Biochemist: The target is a bacterial SnoaL-like domain-containing protein.

Target sequence: MTTSEIATVLAWHDALNAADIETLVALSTDDIDIGDAHGAVQGHDALRGWASSLTTTAELGRMYVHHGVVVVEQKITSGEDPGIARTGAAAFRVVQDHVASVFRHEDLASALAATELTEDDLVD

Starting nanobody sequence: EVQLVESGGGLVQPGGSLRLSCAASGFTFSDYPMSWVRQAPGKGLEWIGRIREGGSTDYNPSLKSLVTISRDNSKNTLYLQMNSLRAEDTATYYCARVNTGFPPSISASFAMSYWGQGTTVTVSS

The two are predicted to dock like this:
Amino acid sequence: MTTSEIATVLAWHDALNAADIETLVALSTDDIDIGDAHGAVQGHDALRGWASSLTTTAELGRMYVHHGVVVVEQKITSGEDPGIARTGAAAFRVVQDHVASVFRHEDLASALAATELTEDDLVD
Amino acid sequence: EVQLVESGGGLVQPGGSLRLSCAASGFTFSDYPMSWVRQAPGKGLEWIGRIREGGSTDYNPSLKSLVTISRDNSKNTLYLQMNSLRAEDTATYYCARVNTGFPPSISASFAMSYWGQGTTVTVSS
Repeated sequence: MTTSEIATVLAWHDALNAADIETLVALSTDDIDIGDAHGAVQGHDALRGWASSLTTTAELGRMYVHHGVVVVEQKITSGEDPGIARTGAAAFRVVQDHVASVFRHEDLASALAATELTEDDLVD
Repeated sequence: EVQLVESGGGLVQPGGSLRLSCAASGFTFSDYPMSWVRQAPGKGLEWIGRIREGGSTDYNPSLKSLVTISRDNSKNTLYLQMNSLRAEDTATYYCARVNTGFPPSISASFAMSYWGQGTTVTVSS
């Protein structure tokens, strides 16, 4: 386990939730890929647009880590409808202390399957 | 400025062998899984296989006996060795950089962050 992977993901998450777009970009590679059920976009300019248009926030739960790949369980709350919350997960690739990709999955099982992480990778 | 450039395509007789190369630049090649995909004329994309950062592979079961994917991280090059080629292996072959963590239910183009221009293989007597 390296603390830089975890620290990078936590800082990226905090920047996103705080709408701190410049910190978010600084923690991301030039060619970062961002994906969800609606599609994928790439690069710093796309990240700014994606983050600025996001209407949800996430609280982190369980975290799984293996060789630069991080999966975090999320409780996702809409700013538009705060009484509606759902569980999801995000899969991150971290390269040299920067987020290189992130995909927002609809559940933990999907994120673990896509990354091939298992319960042995759970961070206590 | 990520670039992937395939080469080594051409005309080959049935039963022949061919090795394709993919030269990568603009990113740290050794940090990413890589994939080969092909498209026969008038057909959809067909996934061939993937090679991970550390060299482990997995293949389309229907092609596993015919292909071998390898990489040389010191040369930033991905390879596809094809043997016992058949007319149905006629296609344009693409290399691609894989997005770890993207689900396969997203189209192949979303599962791959960058694609090459392709190299054409024609298997014909």

Structural biologist: Every structure and effect discussed here is predicted, and none rests on a binding measurement.

Biochemist: With the starting nanobody as the reference, what does P103I + S113H do?

Structural biologist: It is predicted to destabilize the complex strongly. In the reference, P103 in CDR3 rests against the target's strand residues F103 and H105, while binder S113 only grazes target D33 and Q42. The mutant has no reliable pose, so its contacts are unknown. Losing the rigid proline may loosen the loop, or histidine may crowd the edge of the site.

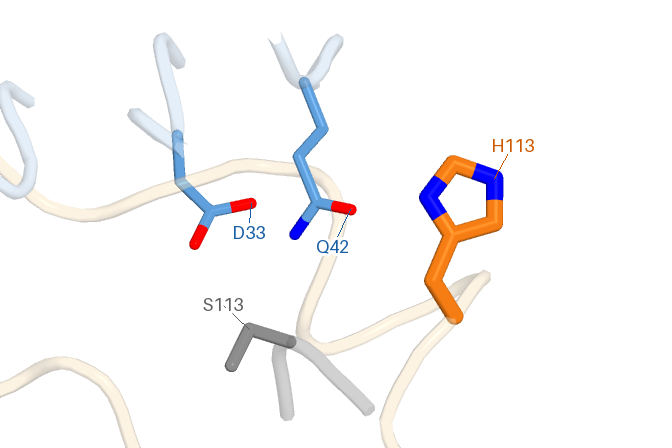
S113H near target D33 and Q42, with the mutant laid onto the reference pose, the old side chain gray, the new one orange and target residues blue. Dashes in these pictures mark polar contacts in a single prediction; the description keeps to bonds found in a majority of the models.

Biochemist: What about D31L + R52E + T100N + F102R?

Structural biologist: A large destabilization is predicted. In the reference, binder D31 makes a backbone hydrogen bond to target R93, R52 pairs with target E116, T100 touches target V69, and F102 covers target D33, G35 and F103. The mutant cannot be placed with confidence. Plausibly E52 repels E116 and arginine replaces the aromatic ring poorly, but the effects are not separable.

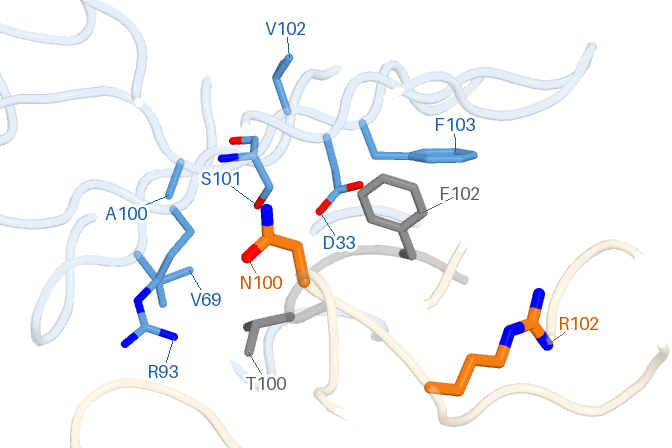
F102R and T100N, overlaid on the reference pose, with target D33, V69, R93 and F103.

Biochemist: How does G101K + I106R + F110R + Y114F fare?

Structural biologist: It is predicted to destabilize the complex severely, leaving no dependable pose. In the reference CDR3, G101 makes a backbone hydrogen bond to target H105, I106 leans on target F103, F110 lies over target G39 and A40, and Y114 hydrogen-bonds to target Q42. Long, charged side chains probably suit these close contacts badly, and phenylalanine lacks tyrosine's hydroxyl.

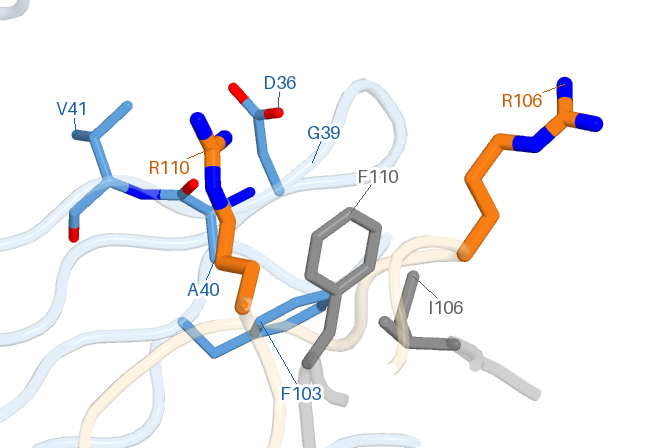
I106R and F110R, superposed on the reference pose, near target G39, A40 and F103.

Biochemist: And R97K + G101S?

Structural biologist: This pair is also predicted to be strongly destabilizing. Binder R97 normally forms salt bridges with target D31 and D33, and G101 bonds to target H105, but the mutant's arrangement is uncertain. Lysine keeps the charge without arginine's forked hydrogen-bonding group, while serine adds a side chain where there may be no room.

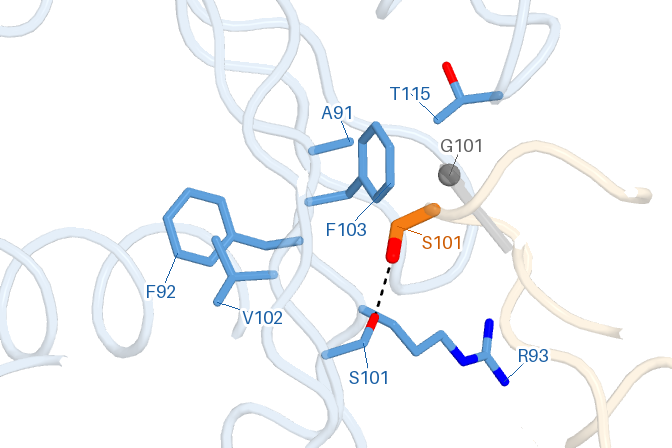
G101S among target A91, R93, S101 and F103.

Biochemist: What happens with R52K + F102M?

Structural biologist: The complex is predicted to be greatly destabilized. No trustworthy pose shows whether K52 keeps the salt bridge to target E116, or M102 the packing on target D33, G35 and F103. Charge and hydrophobicity are both conserved, so I infer that shape matters at one or both positions.

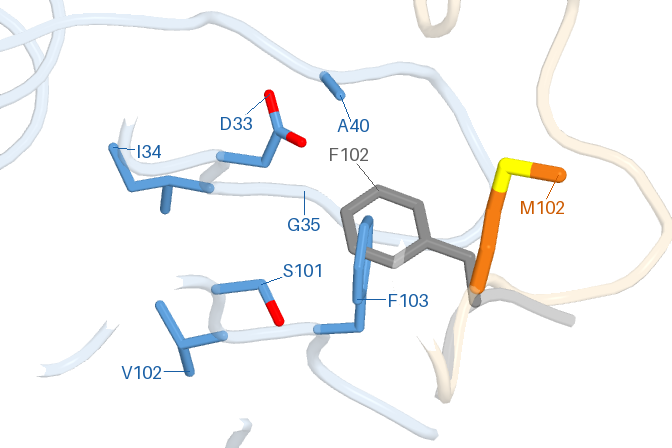
F102M beside target D33, I34, G35 and F103.

Biochemist: What about D58K + N99S?

Structural biologist: It is predicted to stabilize the complex and becomes the reference. In CDR2, D58 puts a negative charge close to the target's loop residue E116, whereas K58 forms a salt bridge with it. In CDR3, S99 keeps asparagine's contact with target D33 and adds a hydrogen bond to it. Nearby, binder T100 gains packing on target R93 and a backbone hydrogen bond to target S101, and F102 reaches target I34. Turning repulsion into attraction is an appealing explanation, though either substitution could contribute.

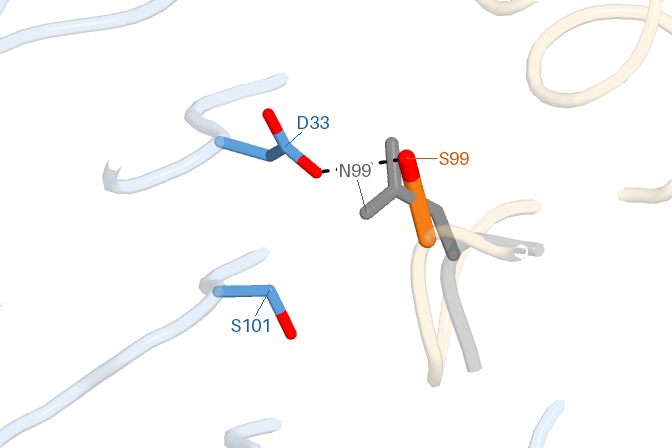
N99S with target D33 and S101.

Biochemist: On that background, what does P33A + E53D + A108L + Y114T do?

Structural biologist: The prediction is that it stabilizes the complex, so all four substitutions carry forward. Binder positions 33 and 108 have no steady target contact before or after. D53 retains the salt bridge to target R93 with a shorter side chain, and T114 gives up tyrosine's hydrogen bond to target Q42, scarcely reaching it. Meanwhile, binder V2 settles against target D31, and Y32 against target A100. A small repositioning may help, but the contacts do not clearly explain the gain.

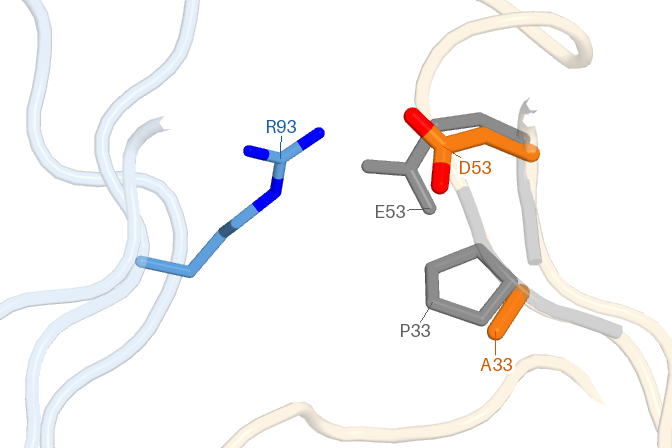
E53D and P33A, shown with target R93.

Biochemist: How does Y32T + G101K + F102M + I106L compare?

Structural biologist: It is predicted to destabilize the complex sharply. The reference has Y32 on target A100, G101 bonded to target H105, I106 on target F103, and F102 spread across target D33, I34, G35, A40 and F103. The mutant finds no convincing pose, perhaps because it removes aromatic surfaces while putting a long side chain in place of glycine.

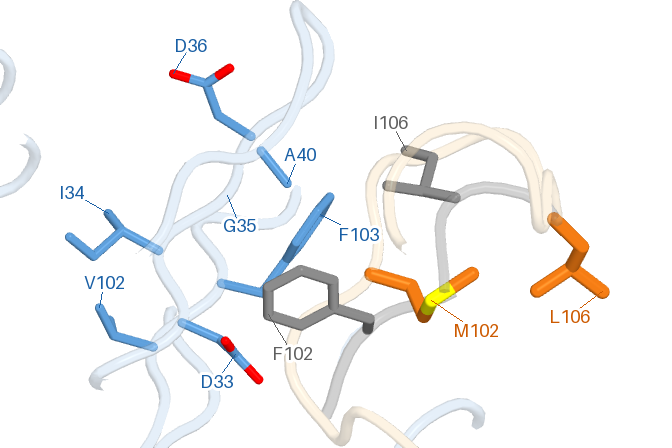
F102M and I106L, laid onto the reference pose, with target D33, G35, A40 and F103.

Biochemist: And D53E + G101L + I106F + F110E?

Structural biologist: Again, strong destabilization is predicted, with no reliable pose. E53 pairs with target R93 in earlier designs, so it is the least likely culprit. The others add bulk where the binder meets target H105 and F103, and place an acid where F110 contacts target D33, A40, V41 and Q42. Crowding and repulsion from D33 are both possible.

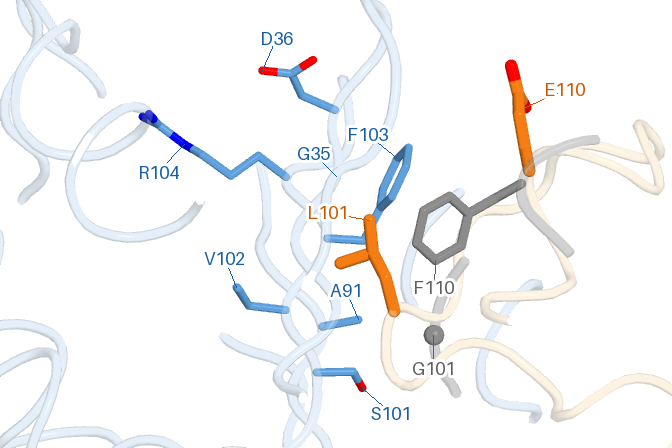
G101L and F110E, overlaid on the reference pose, near target G35, D36, S101 and F103.

Biochemist: What does G101L + F110R give?

Structural biologist: It is predicted to destabilize the complex heavily. The glycine's bond to target H105 and the ring's packing around target A40 cannot be followed into the mutant, whose placement is uncertain. Either charge at binder position 110 accompanies a large loss, but always alongside a substitution of G101, so the blame is unresolved.

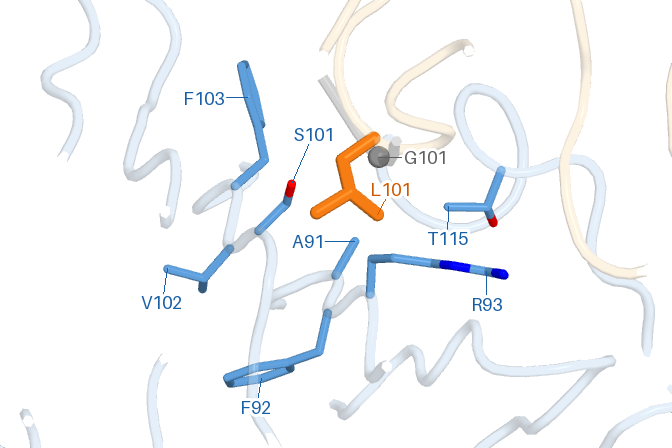
G101L with target A91, F92, R93, S101 and F103.

Biochemist: What about D31E + S99E?

Structural biologist: That mutant is predicted to destabilize the complex strongly. In CDR1, binder D31 has a backbone hydrogen bond to target R93 and packs against V95; E31 only brushes them. E99 trades serine's hydrogen bond to target D33 for a like-charge approach, although it gains a salt bridge to target R93 and a hydrogen bond to target S101. Binder D53 loses its own bridge to R93, and Y32 shifts from target A100 to R93. The new bonds apparently fail to repay the repulsion and rearrangement.

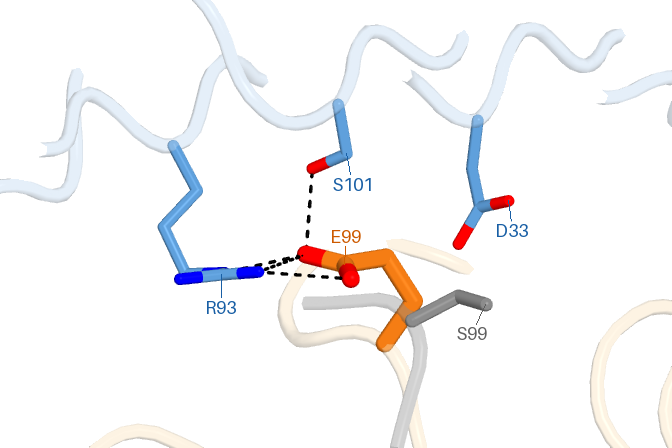
S99E with target D33, R93 and S101.

Biochemist: And S99N + G101L?

Structural biologist: The pair is predicted to be highly destabilizing. The reference hydrogen bonds, from S99 to target D33 and from G101 to target H105, give way to an unresolved pose. Since the starting design accommodates N99, suspicion falls mainly on leucine, which may keep the loop backbone from approaching the target strand.

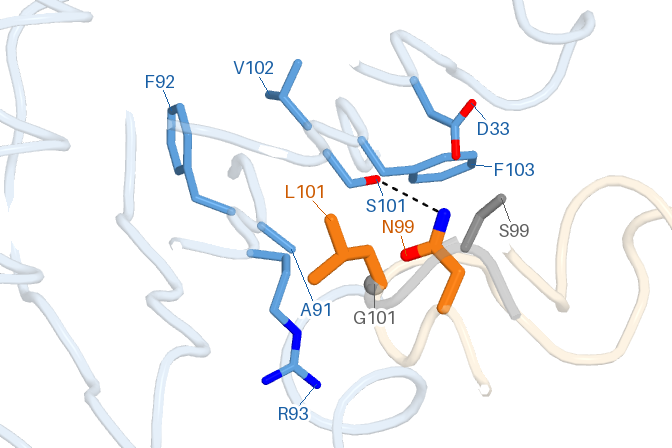
G101L and S99N near target D33, R93, S101 and F103.

Biochemist: How does S99K + T114Y fare?

Structural biologist: It is predicted to stabilize the complex greatly and becomes the new reference. K99 loses serine's hydrogen bond but still lies against target D33; its positive charge may suit that acidic neighborhood, although no salt bridge appears. Where T114 hardly reaches target Q42, Y114 hydrogen-bonds to both Q42 and target D31. Binder D31 also gains a hydrogen bond to target Q96, and R52 one to the backbone of target T115. There are losses too, including binder R97's salt bridge to D33, and neither substitution can be credited alone.

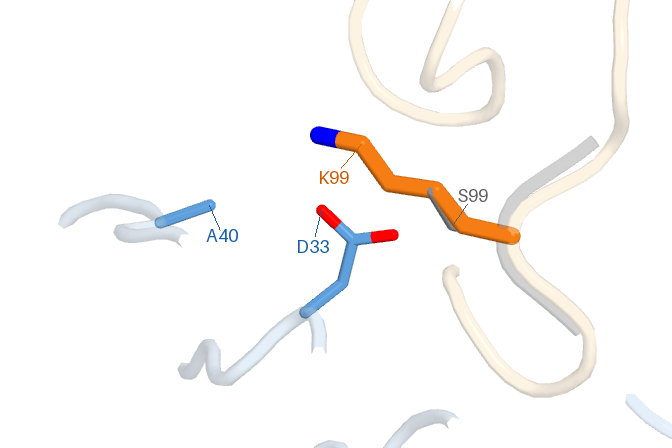
S99K beside target D33 and A40.

Biochemist: What happens with D31I + S113G?

Structural biologist: The complex is predicted to be greatly destabilized. I31 keeps the backbone hydrogen bond to target R93 and packs against that residue, but loses aspartate's contacts with target V95 and Q96. G113 drops serine's faint contact with target D33 and Q42. Binder D53's salt bridge to R93 disappears, as does R52's bond to target T115. I suspect that isoleucine disturbs the polar network around R93, though glycine could also loosen CDR3.

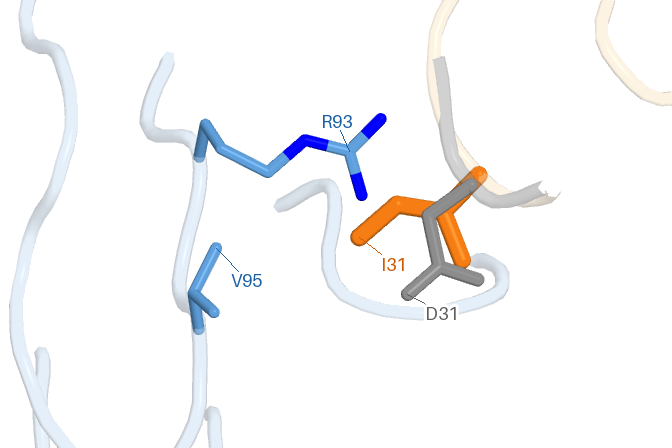
D31I with target R93 and V95, the reference binder laid onto the mutant's pose.

Biochemist: What about D53E + K99N + G101A + F110R?

Structural biologist: It is predicted to destabilize the complex severely, and no credible pose emerges. In the reference, D53 pairs with target R93, K99 touches target D33, G101 bonds to target H105, and F110 covers target G39, A40 and F103. The starting design tolerates E53 and N99, which points toward the added methyl at 101, the charge at 110, or both.

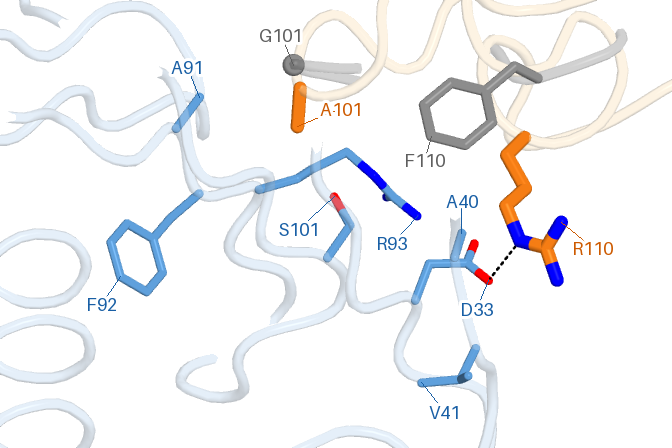
G101A and F110R with target D33, A40, A91 and S101.

Biochemist: And K99N + T100P?

Structural biologist: A large destabilization is predicted. N99 stays against target D33 and adds hydrogen bonds to it and to target S101. P100 preserves threonine's packing on target V69 and R93 but loses the backbone hydrogen bond to S101. In CDR1, binder D31 lets go of target V95 and Q96, and Y32 of target A100. Proline has no amide hydrogen and restricts the backbone, which could explain the loss, though removing the lysine may matter too.

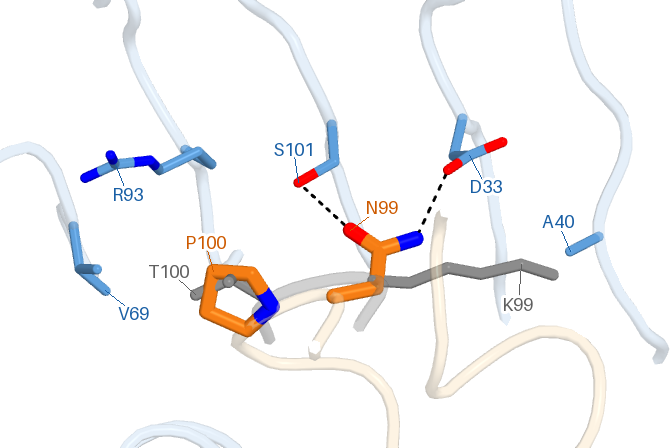
T100P and K99N with target D33, V69, R93 and S101.

Biochemist: Which design ranks best overall?

Structural biologist: It is the reference reached with S99K + T114Y, predicted to form a far more stable complex than the starting nanobody, with a confidently modelled interface. Relative to the start, it carries P33A + E53D + D58K + N99K + A108L.

Its sequence is: EVQLVESGGGLVQPGGSLRLSCAASGFTFSDYAMSWVRQAPGKGLEWIGRIRDGGSTKYNPSLKSLVTISRDNSKNTLYLQMNSLRAEDTATYYCARVKTGFPPSISLSFAMSYWGQGTTVTVSS

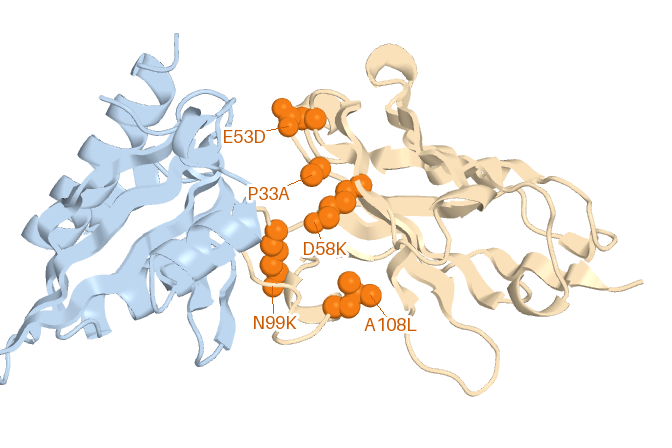
The whole final complex, with the target pale blue, the binder pale orange and side chains that differ from the start as orange spheres.

Biochemist: So what does this target want from a binder?

Structural biologist: The predictions favor a CDR3 lying close against the target's strands. Binder T100 and G101 supply backbone hydrogen bonds to target S101 and H105, while aromatic F102 and F110, together with P103, cover the surface around target G35, A40 and F103.

Around that core, they favor complementary charges: binder R50 and R52 facing target E116, lysine rather than aspartate at nearby position 58, an acid at 53 for target R93, and R97 and K99 by target D31 and D33. Polar contacts complete the site, with binder D31 reaching target R93 and Q96, and Y114 reaching target D31 and Q42.

Because the substitutions come in groups, each single-position preference is an inference. With that caveat, the predictions argue against any side chain at binder position 101, proline at 100, an acid at 99, charged residues at 102, 106 or 110, and replacing the binder's D31 or F102.